Student: The most distinctive residue at this site is a phenylalanine on one of the target's helices. The target is a Tll0287-like domain-containing protein from Bacteroidota: MKTPFYFIALISLVLFSSCKNETKETISASEKAAEIEEASSKIEPSYAQIGLDMAFSTKAQLGKNLMGTMKKKGTKEALKFCNVRAIPLTDSMATVHRARIKRVSDKTRNPNNKANETELKNIEAFKNALANGEQITPILETKNDSIFFYYPIVTNGMCLKCHGNKDSIDKDVLASLNTLYPTDTALDYSENQVRGIWSIQFKAK

The starting binder is a nanobody: DVQLQESGGGLVQAGGSLRLSCAASGSISDFFSMGWWRQAPGKEREFVARIYGGILTFLADSVKGRFTISIDSAENTLALQMNRLKPEDTAVYYCFAMDFDEYWGQGTQVTVSS

Folding the sequences together gives this model.
Amino acid sequence: MKTPFYFIALISLVLFSSCKNETKETISASEKAAEIEEASSKIEPSYAQIGLDMAFSTKAQLGKNLMGTMKKKGTKEALKFCNVRAIPLTDSMATVHRARIKRVSDKTRNPNNKANETELKNIEAFKNALANGEQITPILETKNDSIFFYYPIVTNGMCLKCHGNKDSIDKDVLASLNTLYPTDTALDYSENQVRGIWSIQFKAK
Amino acid sequence: DVQLQESGGGLVQAGGSLRLSCAASGSISDFFSMGWWRQAPGKEREFVARIYGGILTFLADSVKGRFTISIDSAENTLALQMNRLKPEDTAVYYCFAMDFDEYWGQGTQVTVSS
Repeated sequence: MKTPFYFIALISLVLFSSCKNETKETISASEKAAEIEEASSKIEPSYAQIGLDMAFSTKAQLGKNLMGTMKKKGTKEALKFCNVRAIPLTDSMATVHRARIKRVSDKTRNPNNKANETELKNIEAFKNALANGEQITPILETKNDSIFFYYPIVTNGMCLKCHGNKDSIDKDVLASLNTLYPTDTALDYSENQVRGIWSIQFKAK
Repeated sequence: DVQLQESGGGLVQAGGSLRLSCAASGSISDFFSMGWWRQAPGKEREFVARIYGGILTFLADSVKGRFTISIDSAENTLALQMNRLKPEDTAVYYCFAMDFDEYWGQGTQVTVSS
């Protein structure tokens, strides 16, 4: 007579095959289930996901403040926000995440965002990947106890209001750019170009 | 204000498949990230799958090889293809989206019977 209870017998066989002298052991089914759930609940995100969460949460906060300023006070005041508040806000997010968070570029508007030698190599790698139609993925490097995470900042149509060619940018915006950023090189972008990168450093686990 | 609506939940036998969909008000391409979380009775909400920039996908270890997350640009939806379902996959599945704010759907029940 076949019994519909084969699943119980199979469970016993699995336990028997793995720990023969523990078939009568004191571990209950609820304790085994708790161990499985605890292991599951302790699965941590990959370093790529951790870096993406830091980058995108910082982007969200910067964008919320920028769009709020643009809506209430206009584009010229939004440029002043970027000039005065963007770096302090990014540093505040770095403190929240217990990380170092930067946005760096090879063509800077704010000279304090100049990429170092390693960051320039990563910018070039992302430009090449984009030009070749390759899927853009984060670049990760482990050095000592630190993870170095890099991810590109790619232009869209909204970016070009301030980063497009001079002929397409409002004259008031250009005048403000010349005043706020006299050494500005972050112009003449088109859509879907690498504007810069997220450069993020956090402790390895 | 962004609204997320899940669909495609239901009852399915173990080993079966379901496809969840999440429709958003407005263009789905405007989100920085979208994903799926689930909550079983008596458990905390747990990560299932996430997509960044419409391209980079991450899956929880418990669902790798069985679940696939994707964007359907033509339907303007986020999808979760769930294959080889197990009773342990029984939960309410929540759509998540993020732009400047975070948004959650109301959830859809998935029940996997043995």

How do they meet, numbering each chain sequentially?

Tutor: All structures and binding effects here are inferred by computation, not observed. That phenylalanine, target F56, touches binder F32 in CDR1, Y52 in CDR2 and M98 in CDR3. Binder R50 and D101 form salt bridges with target D53 and K64, respectively, while binder L56 and F58 lie against target L52.

Student: What does the first step, F32E+M98V, do?

Tutor: Predicted affinity decreases. Binder F32 lies against target F56, K59 and A60, and M98 also meets F56, but the variant cannot be placed reliably. A charge and a shorter side chain may cover that ring poorly, though their effects cannot be separated.

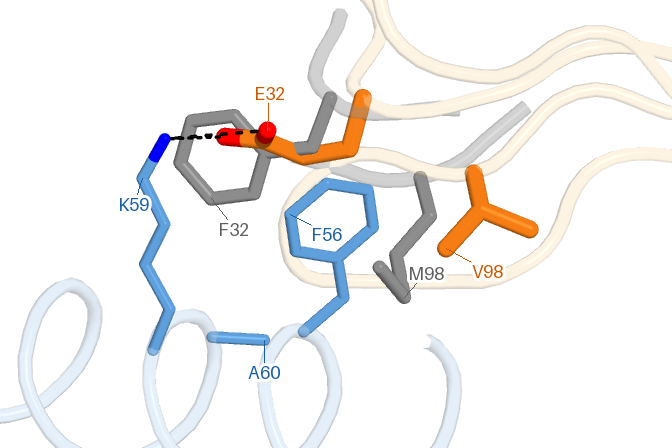
F32E+M98V near target F56, K59 and A60, with old side chains gray, new ones orange and target residues blue. In every panel, a dashed line is a polar contact in that particular model; the text counts only contacts that most of the models share.

Student: And F32L alone?

Tutor: It is predicted to bind more weakly, again with an uncertain pose. Leucine is still hydrophobic, so the patch around target F56 probably favors the broad, flat face of a ring.

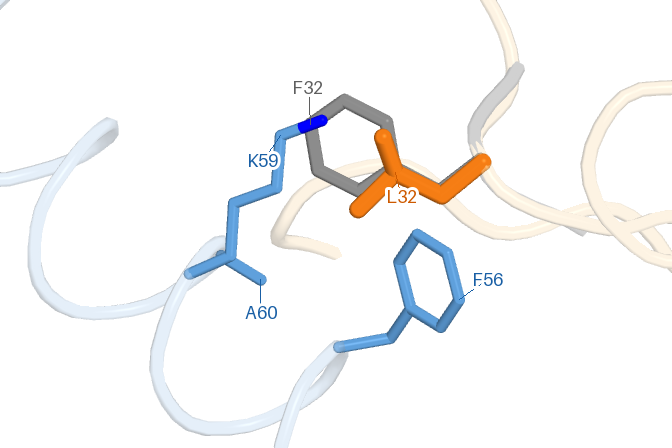
F32L, overlaid on the earlier pose, near target F56, K59 and A60.

Student: What about G53W in CDR2?

Tutor: Predicted binding is stronger, making this the best design so far. Glycine has no steady contact, whereas tryptophan rests on target F56, plausibly burying more of it. The binder shifts: F32 trades target K59 and A60 for D53 and S57, Y52 gains a hydrogen bond to the target's Q49 backbone, and I55 loses its packing on target Q135.

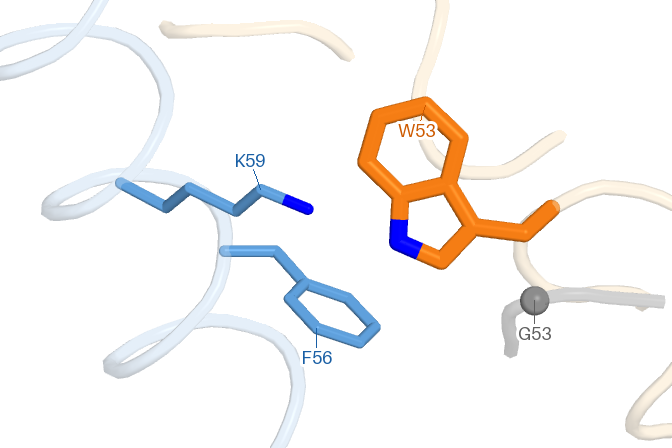
G53W beside target F56 and K59.

Student: Keeping W53, what happens with R50H?

Tutor: Predicted affinity decreases sharply, and no dependable pose emerges. Binder R50 pairs with target D53. Histidine is shorter and mostly uncharged, so it probably cannot replace that salt bridge.

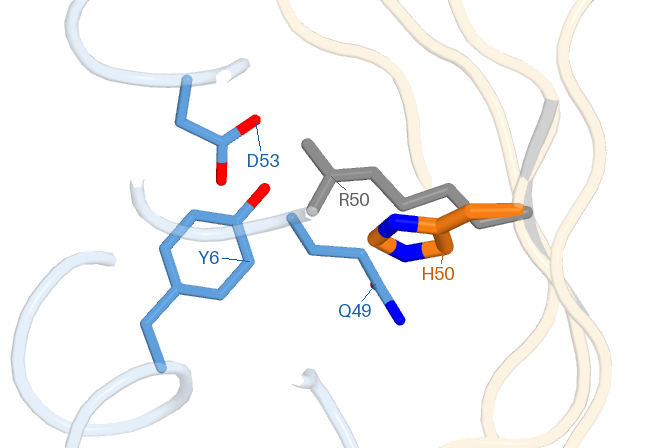
R50H, overlaid on the earlier pose, near target Q49 and D53.

Student: How does M98Q+Y103R in CDR3 fare?

Tutor: It scores below the best design so far. Binder M98 now lies against target D53, which glutamine only grazes, and F32 loses its D53 contact too. Position 103 has no steady contact either way. Looser packing may be responsible, but neither substitution is isolated.

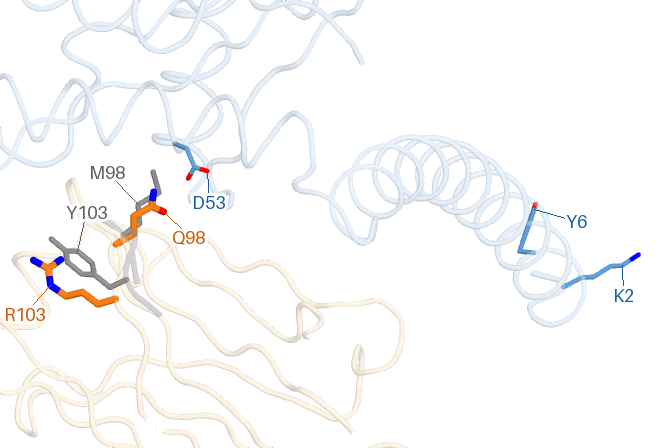
M98Q+Y103R with target K2, Y6 and D53.

Student: And F96W+E102D, in the same loop?

Tutor: That comes out behind in the prediction. Neither position touches the target steadily, before or after. The pose moves, but the contacts don't explain the loss.

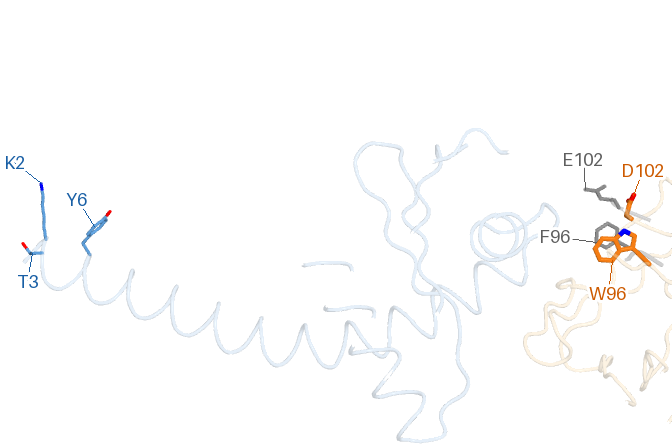
F96W+E102D with target K2, T3 and Y6.

Student: What about F58N+F96M?

Tutor: Predicted binding is much weaker, with no trustworthy placement. Binder F58 in CDR2 covers target A48, Q49 and L52, while F96 has no steady contact. Losing the ring to a small polar amide is the likelier cause, though this pair cannot establish that.

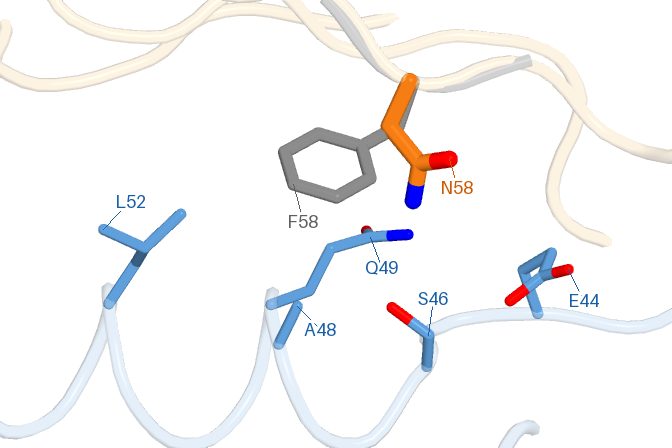
F58N, overlaid on the earlier pose, near target A48, Q49 and L52.

Student: What does M98K+F100L do?

Tutor: Predicted affinity increases, and this becomes the best design so far. Like methionine, binder K98 lies against target D53, now bringing a positive charge near the acid, though without a modelled salt bridge. Binder F100 touches target M93 in the preceding pose, whereas L100 settles on A60 and Q61 as the binder shifts. Either substitution could be responsible.

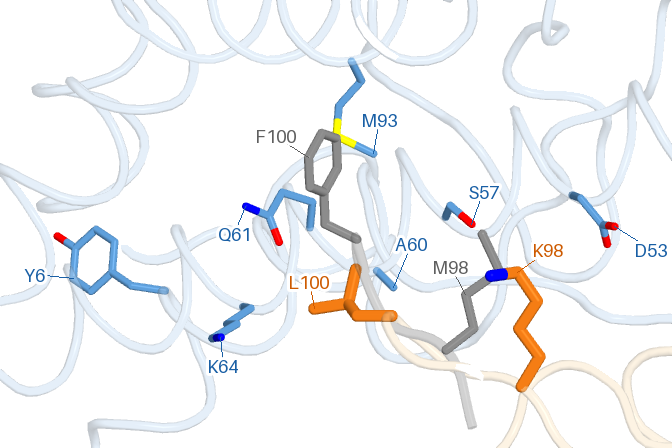
M98K+F100L with target D53, A60, Q61 and M93.

Student: With K98 and L100 carried forward, how about F32W+L100Q?

Tutor: It is predicted to bind more weakly. Binder W32 keeps target F56 and S57 and adds A60. Q100 gives up leucine's packing on target A60 and Q61 for a hydrogen bond to the S57 backbone. New contacts need not repay lost ones, and the bulkier ring could also be a burden.

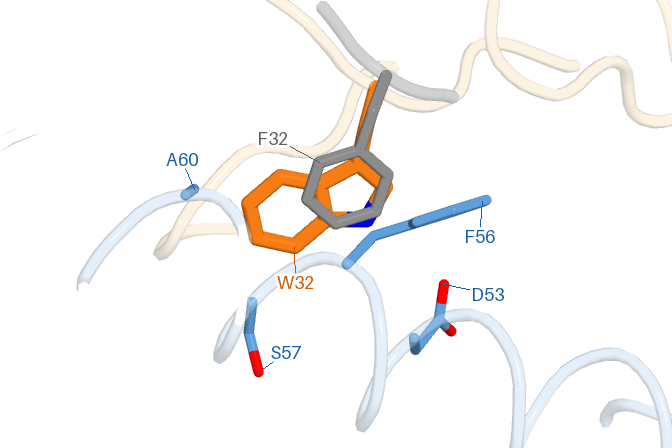
F32W beside target D53, F56, S57 and A60.

Student: And F58S?

Tutor: It scores far below the best design so far, and its position on the target is unresolved. Serine is too small to cover target A48, Q49 and L52 as phenylalanine does. This single substitution supports the suspicion about F58N: the patch seems to need a large nonpolar partner.

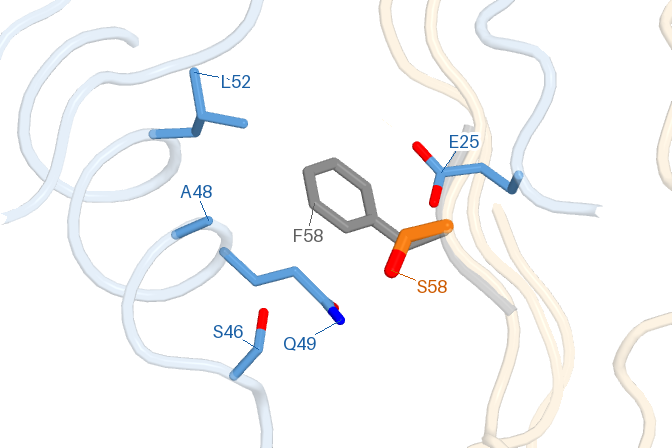
F58S, overlaid on the earlier pose, near target A48, Q49 and L52.

Student: What happens with Y52S?

Tutor: Predicted affinity decreases steeply, leaving no reliable pose. Binder Y52 nestles among target Q49, L52, D53 and F56, hydrogen bonding to D53 and the Q49 backbone. Serine keeps a hydroxyl but presumably lacks the bulk and reach for these contacts.

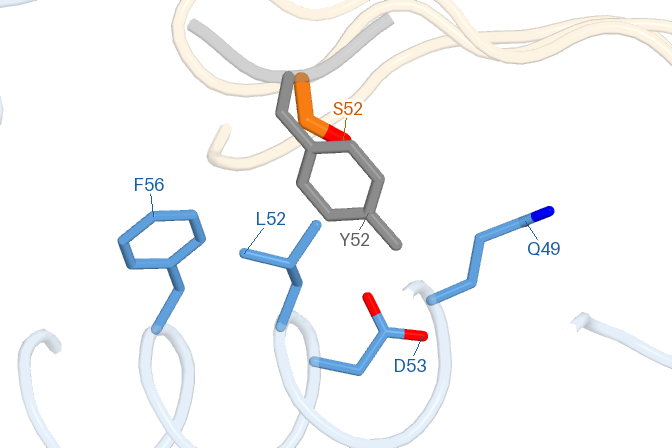
Y52S, overlaid on the earlier pose, near target Q49, L52, D53 and F56.

Student: What about K98S?

Tutor: It comes out far behind in the prediction. Lysine reaches target D53, while serine makes no steady contact and the binder moves. Length, charge or both may matter; the earlier methionine reaches D53 without any charge.

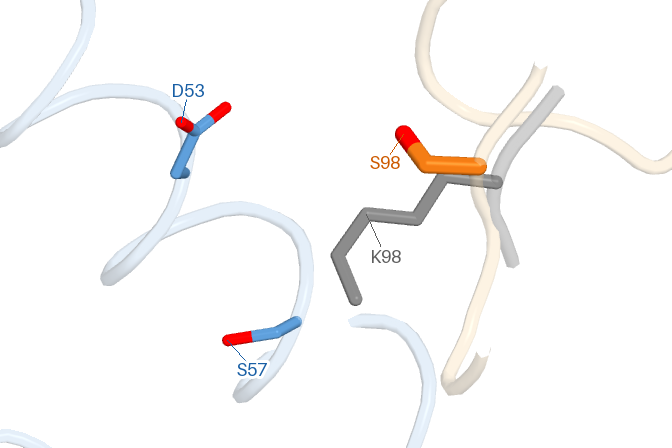
K98S beside target D53 and S57.

Student: How does Y52F compare?

Tutor: Predicted binding is about the same, so tyrosine stays. Phenylalanine loses the hydrogen bonds but still meets target Q49, L52, D53 and F56, and binder K98 gains a salt bridge with D53. Alongside Y52S, this suggests the ring matters most, although the new bridge may mask a cost.

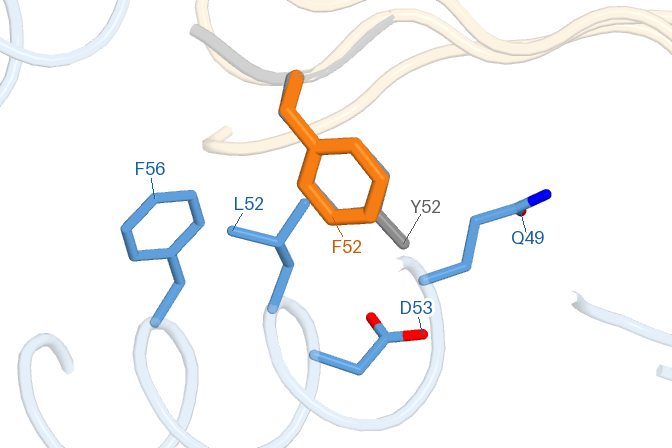
Y52F, with the old binder overlaid on the new pose, near target Q49, L52, D53 and F56.

Student: And L100M?

Tutor: It scores level with the best design so far, which keeps leucine. Both side chains lie on target A60 and Q61, and binder W53 picks up target K59 in the shifted pose. Either medium-sized hydrophobic residue seems to fit.

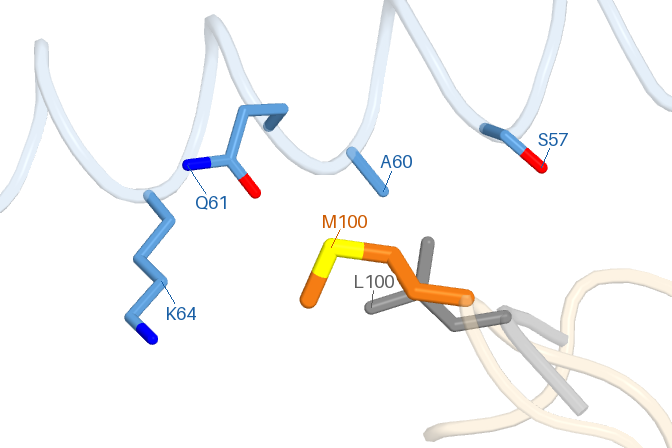
L100M beside target A60 and Q61.

Student: What does F32H do?

Tutor: Predicted binding is weaker. Histidine keeps phenylalanine's contact with target F56 but loses S57 as the pose adjusts. A smaller, more polar ring probably covers this stretch of helix less well.

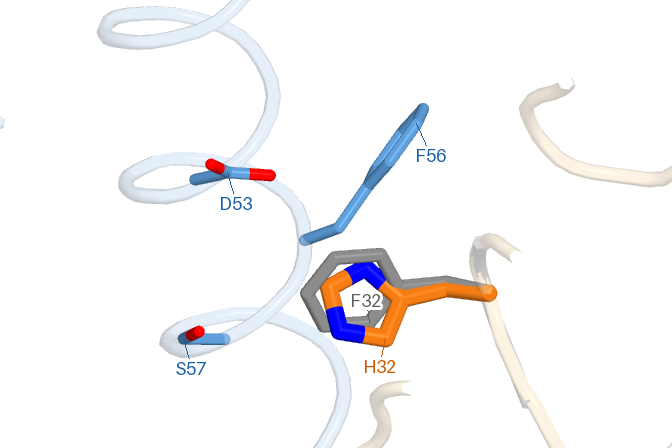
F32H, with the old binder overlaid on the new pose, near target D53, F56 and S57.

Student: How about I55V+T57I in CDR2?

Tutor: Predicted affinity is essentially unchanged, so neither is kept. Binder I55 only brushes target Q135, whereas V55 hydrogen bonds to it through its own backbone. Position 57 makes no steady contact as either residue. The new bond brings no evident net benefit.

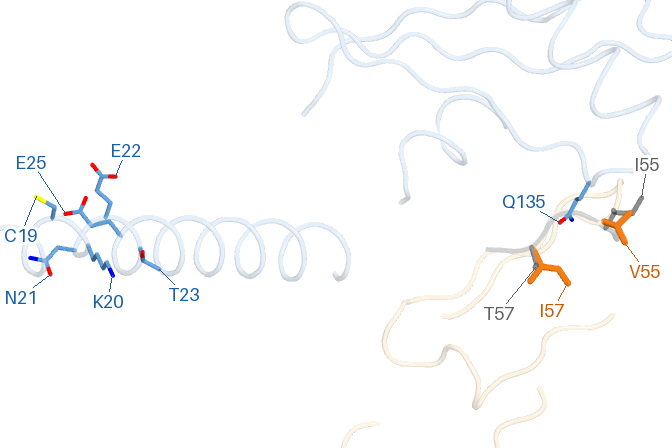
I55V+T57I with target Q135 and nearby K20, N21 and E22.

Student: And I55F?

Tutor: It comes out about even in the prediction, and isoleucine stays. The pose shifts, but phenylalanine also just skims target Q135, so extra hydrophobic bulk apparently finds little to cover.

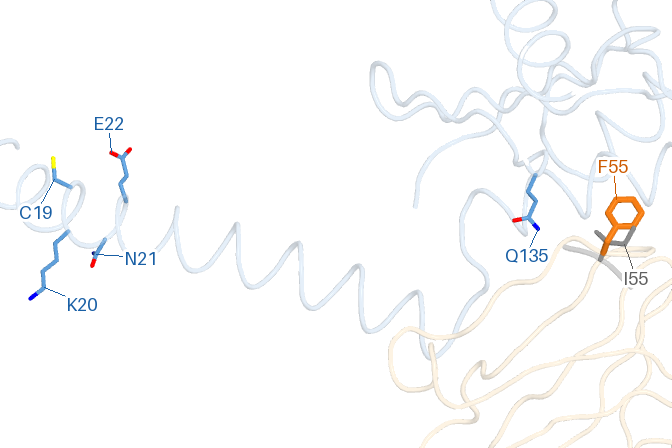
I55F with target Q135 and nearby K20, N21 and E22.

Student: What about I55N?

Tutor: It is predicted to bind more tightly and becomes the best design so far. Isoleucine's glancing contact gives way to a hydrogen bond from the binder's backbone to target Q135, and binder W53 gains target K59. Each contact also appears in an earlier variant without a gain, so neither alone explains this. A polar side chain may simply suit this lightly packed edge.

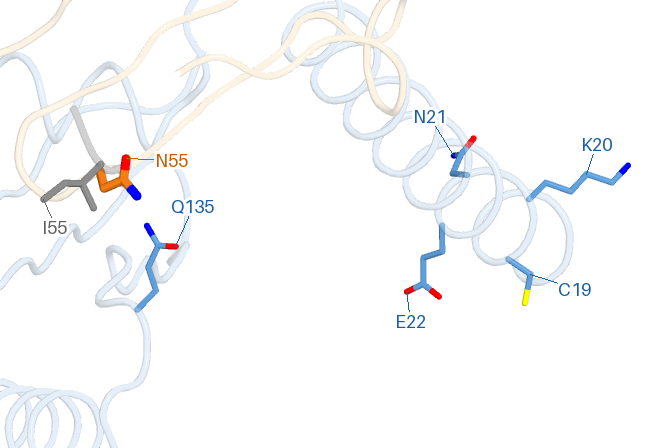
I55N with target Q135 and nearby K20, N21 and E22.

Student: Which design is best overall?

Tutor: The one carrying G53W+I55N+M98K+F100L. It is predicted to bind much more tightly than the start, with a confidently modelled interface: DVQLQESGGGLVQAGGSLRLSCAASGSISDFFSMGWWRQAPGKEREFVARIYWGNLTFLADSVKGRFTISIDSAENTLALQMNRLKPEDTAVYYCFAKDLDEYWGQGTQVTVSS

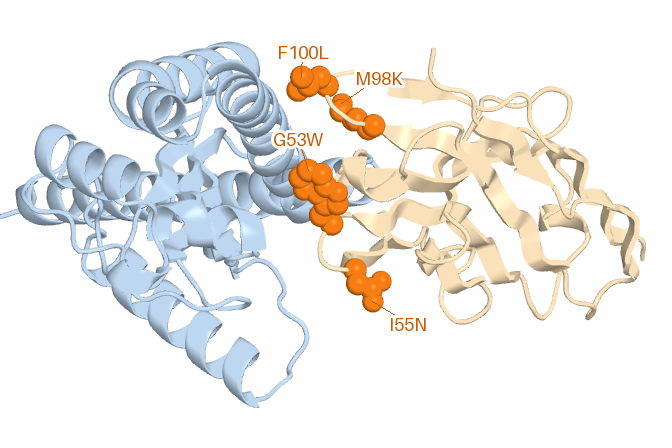
The final complex, with the target pale blue, the binder pale orange and side chains that differ from the start as orange spheres.

Student: So what does this target want from a binder?

Tutor: The predictions favor aromatic cover along the helix bearing target F56: binder F32, W53, and tyrosine or phenylalanine at 52 around that ring, with F58 over target A48, Q49 and L52. Binder L56 also meets target L52, T137, P138 and Y151, but no step tests it.

At target D53, they favor binder R50's salt bridge and a long side chain at 98, with lysine in the best design, although that contact is not a steady feature of the final model. Leucine or methionine at binder 100 suits target A60 and Q61, and asparagine at 55 suits the edge by target Q135.

They argue against small polar residues at binder 52, 58 or 98, histidine at 50, and leucine or histidine at 32. An added hydrogen bond or a bulkier side chain is not, by itself, reason to expect tighter binding.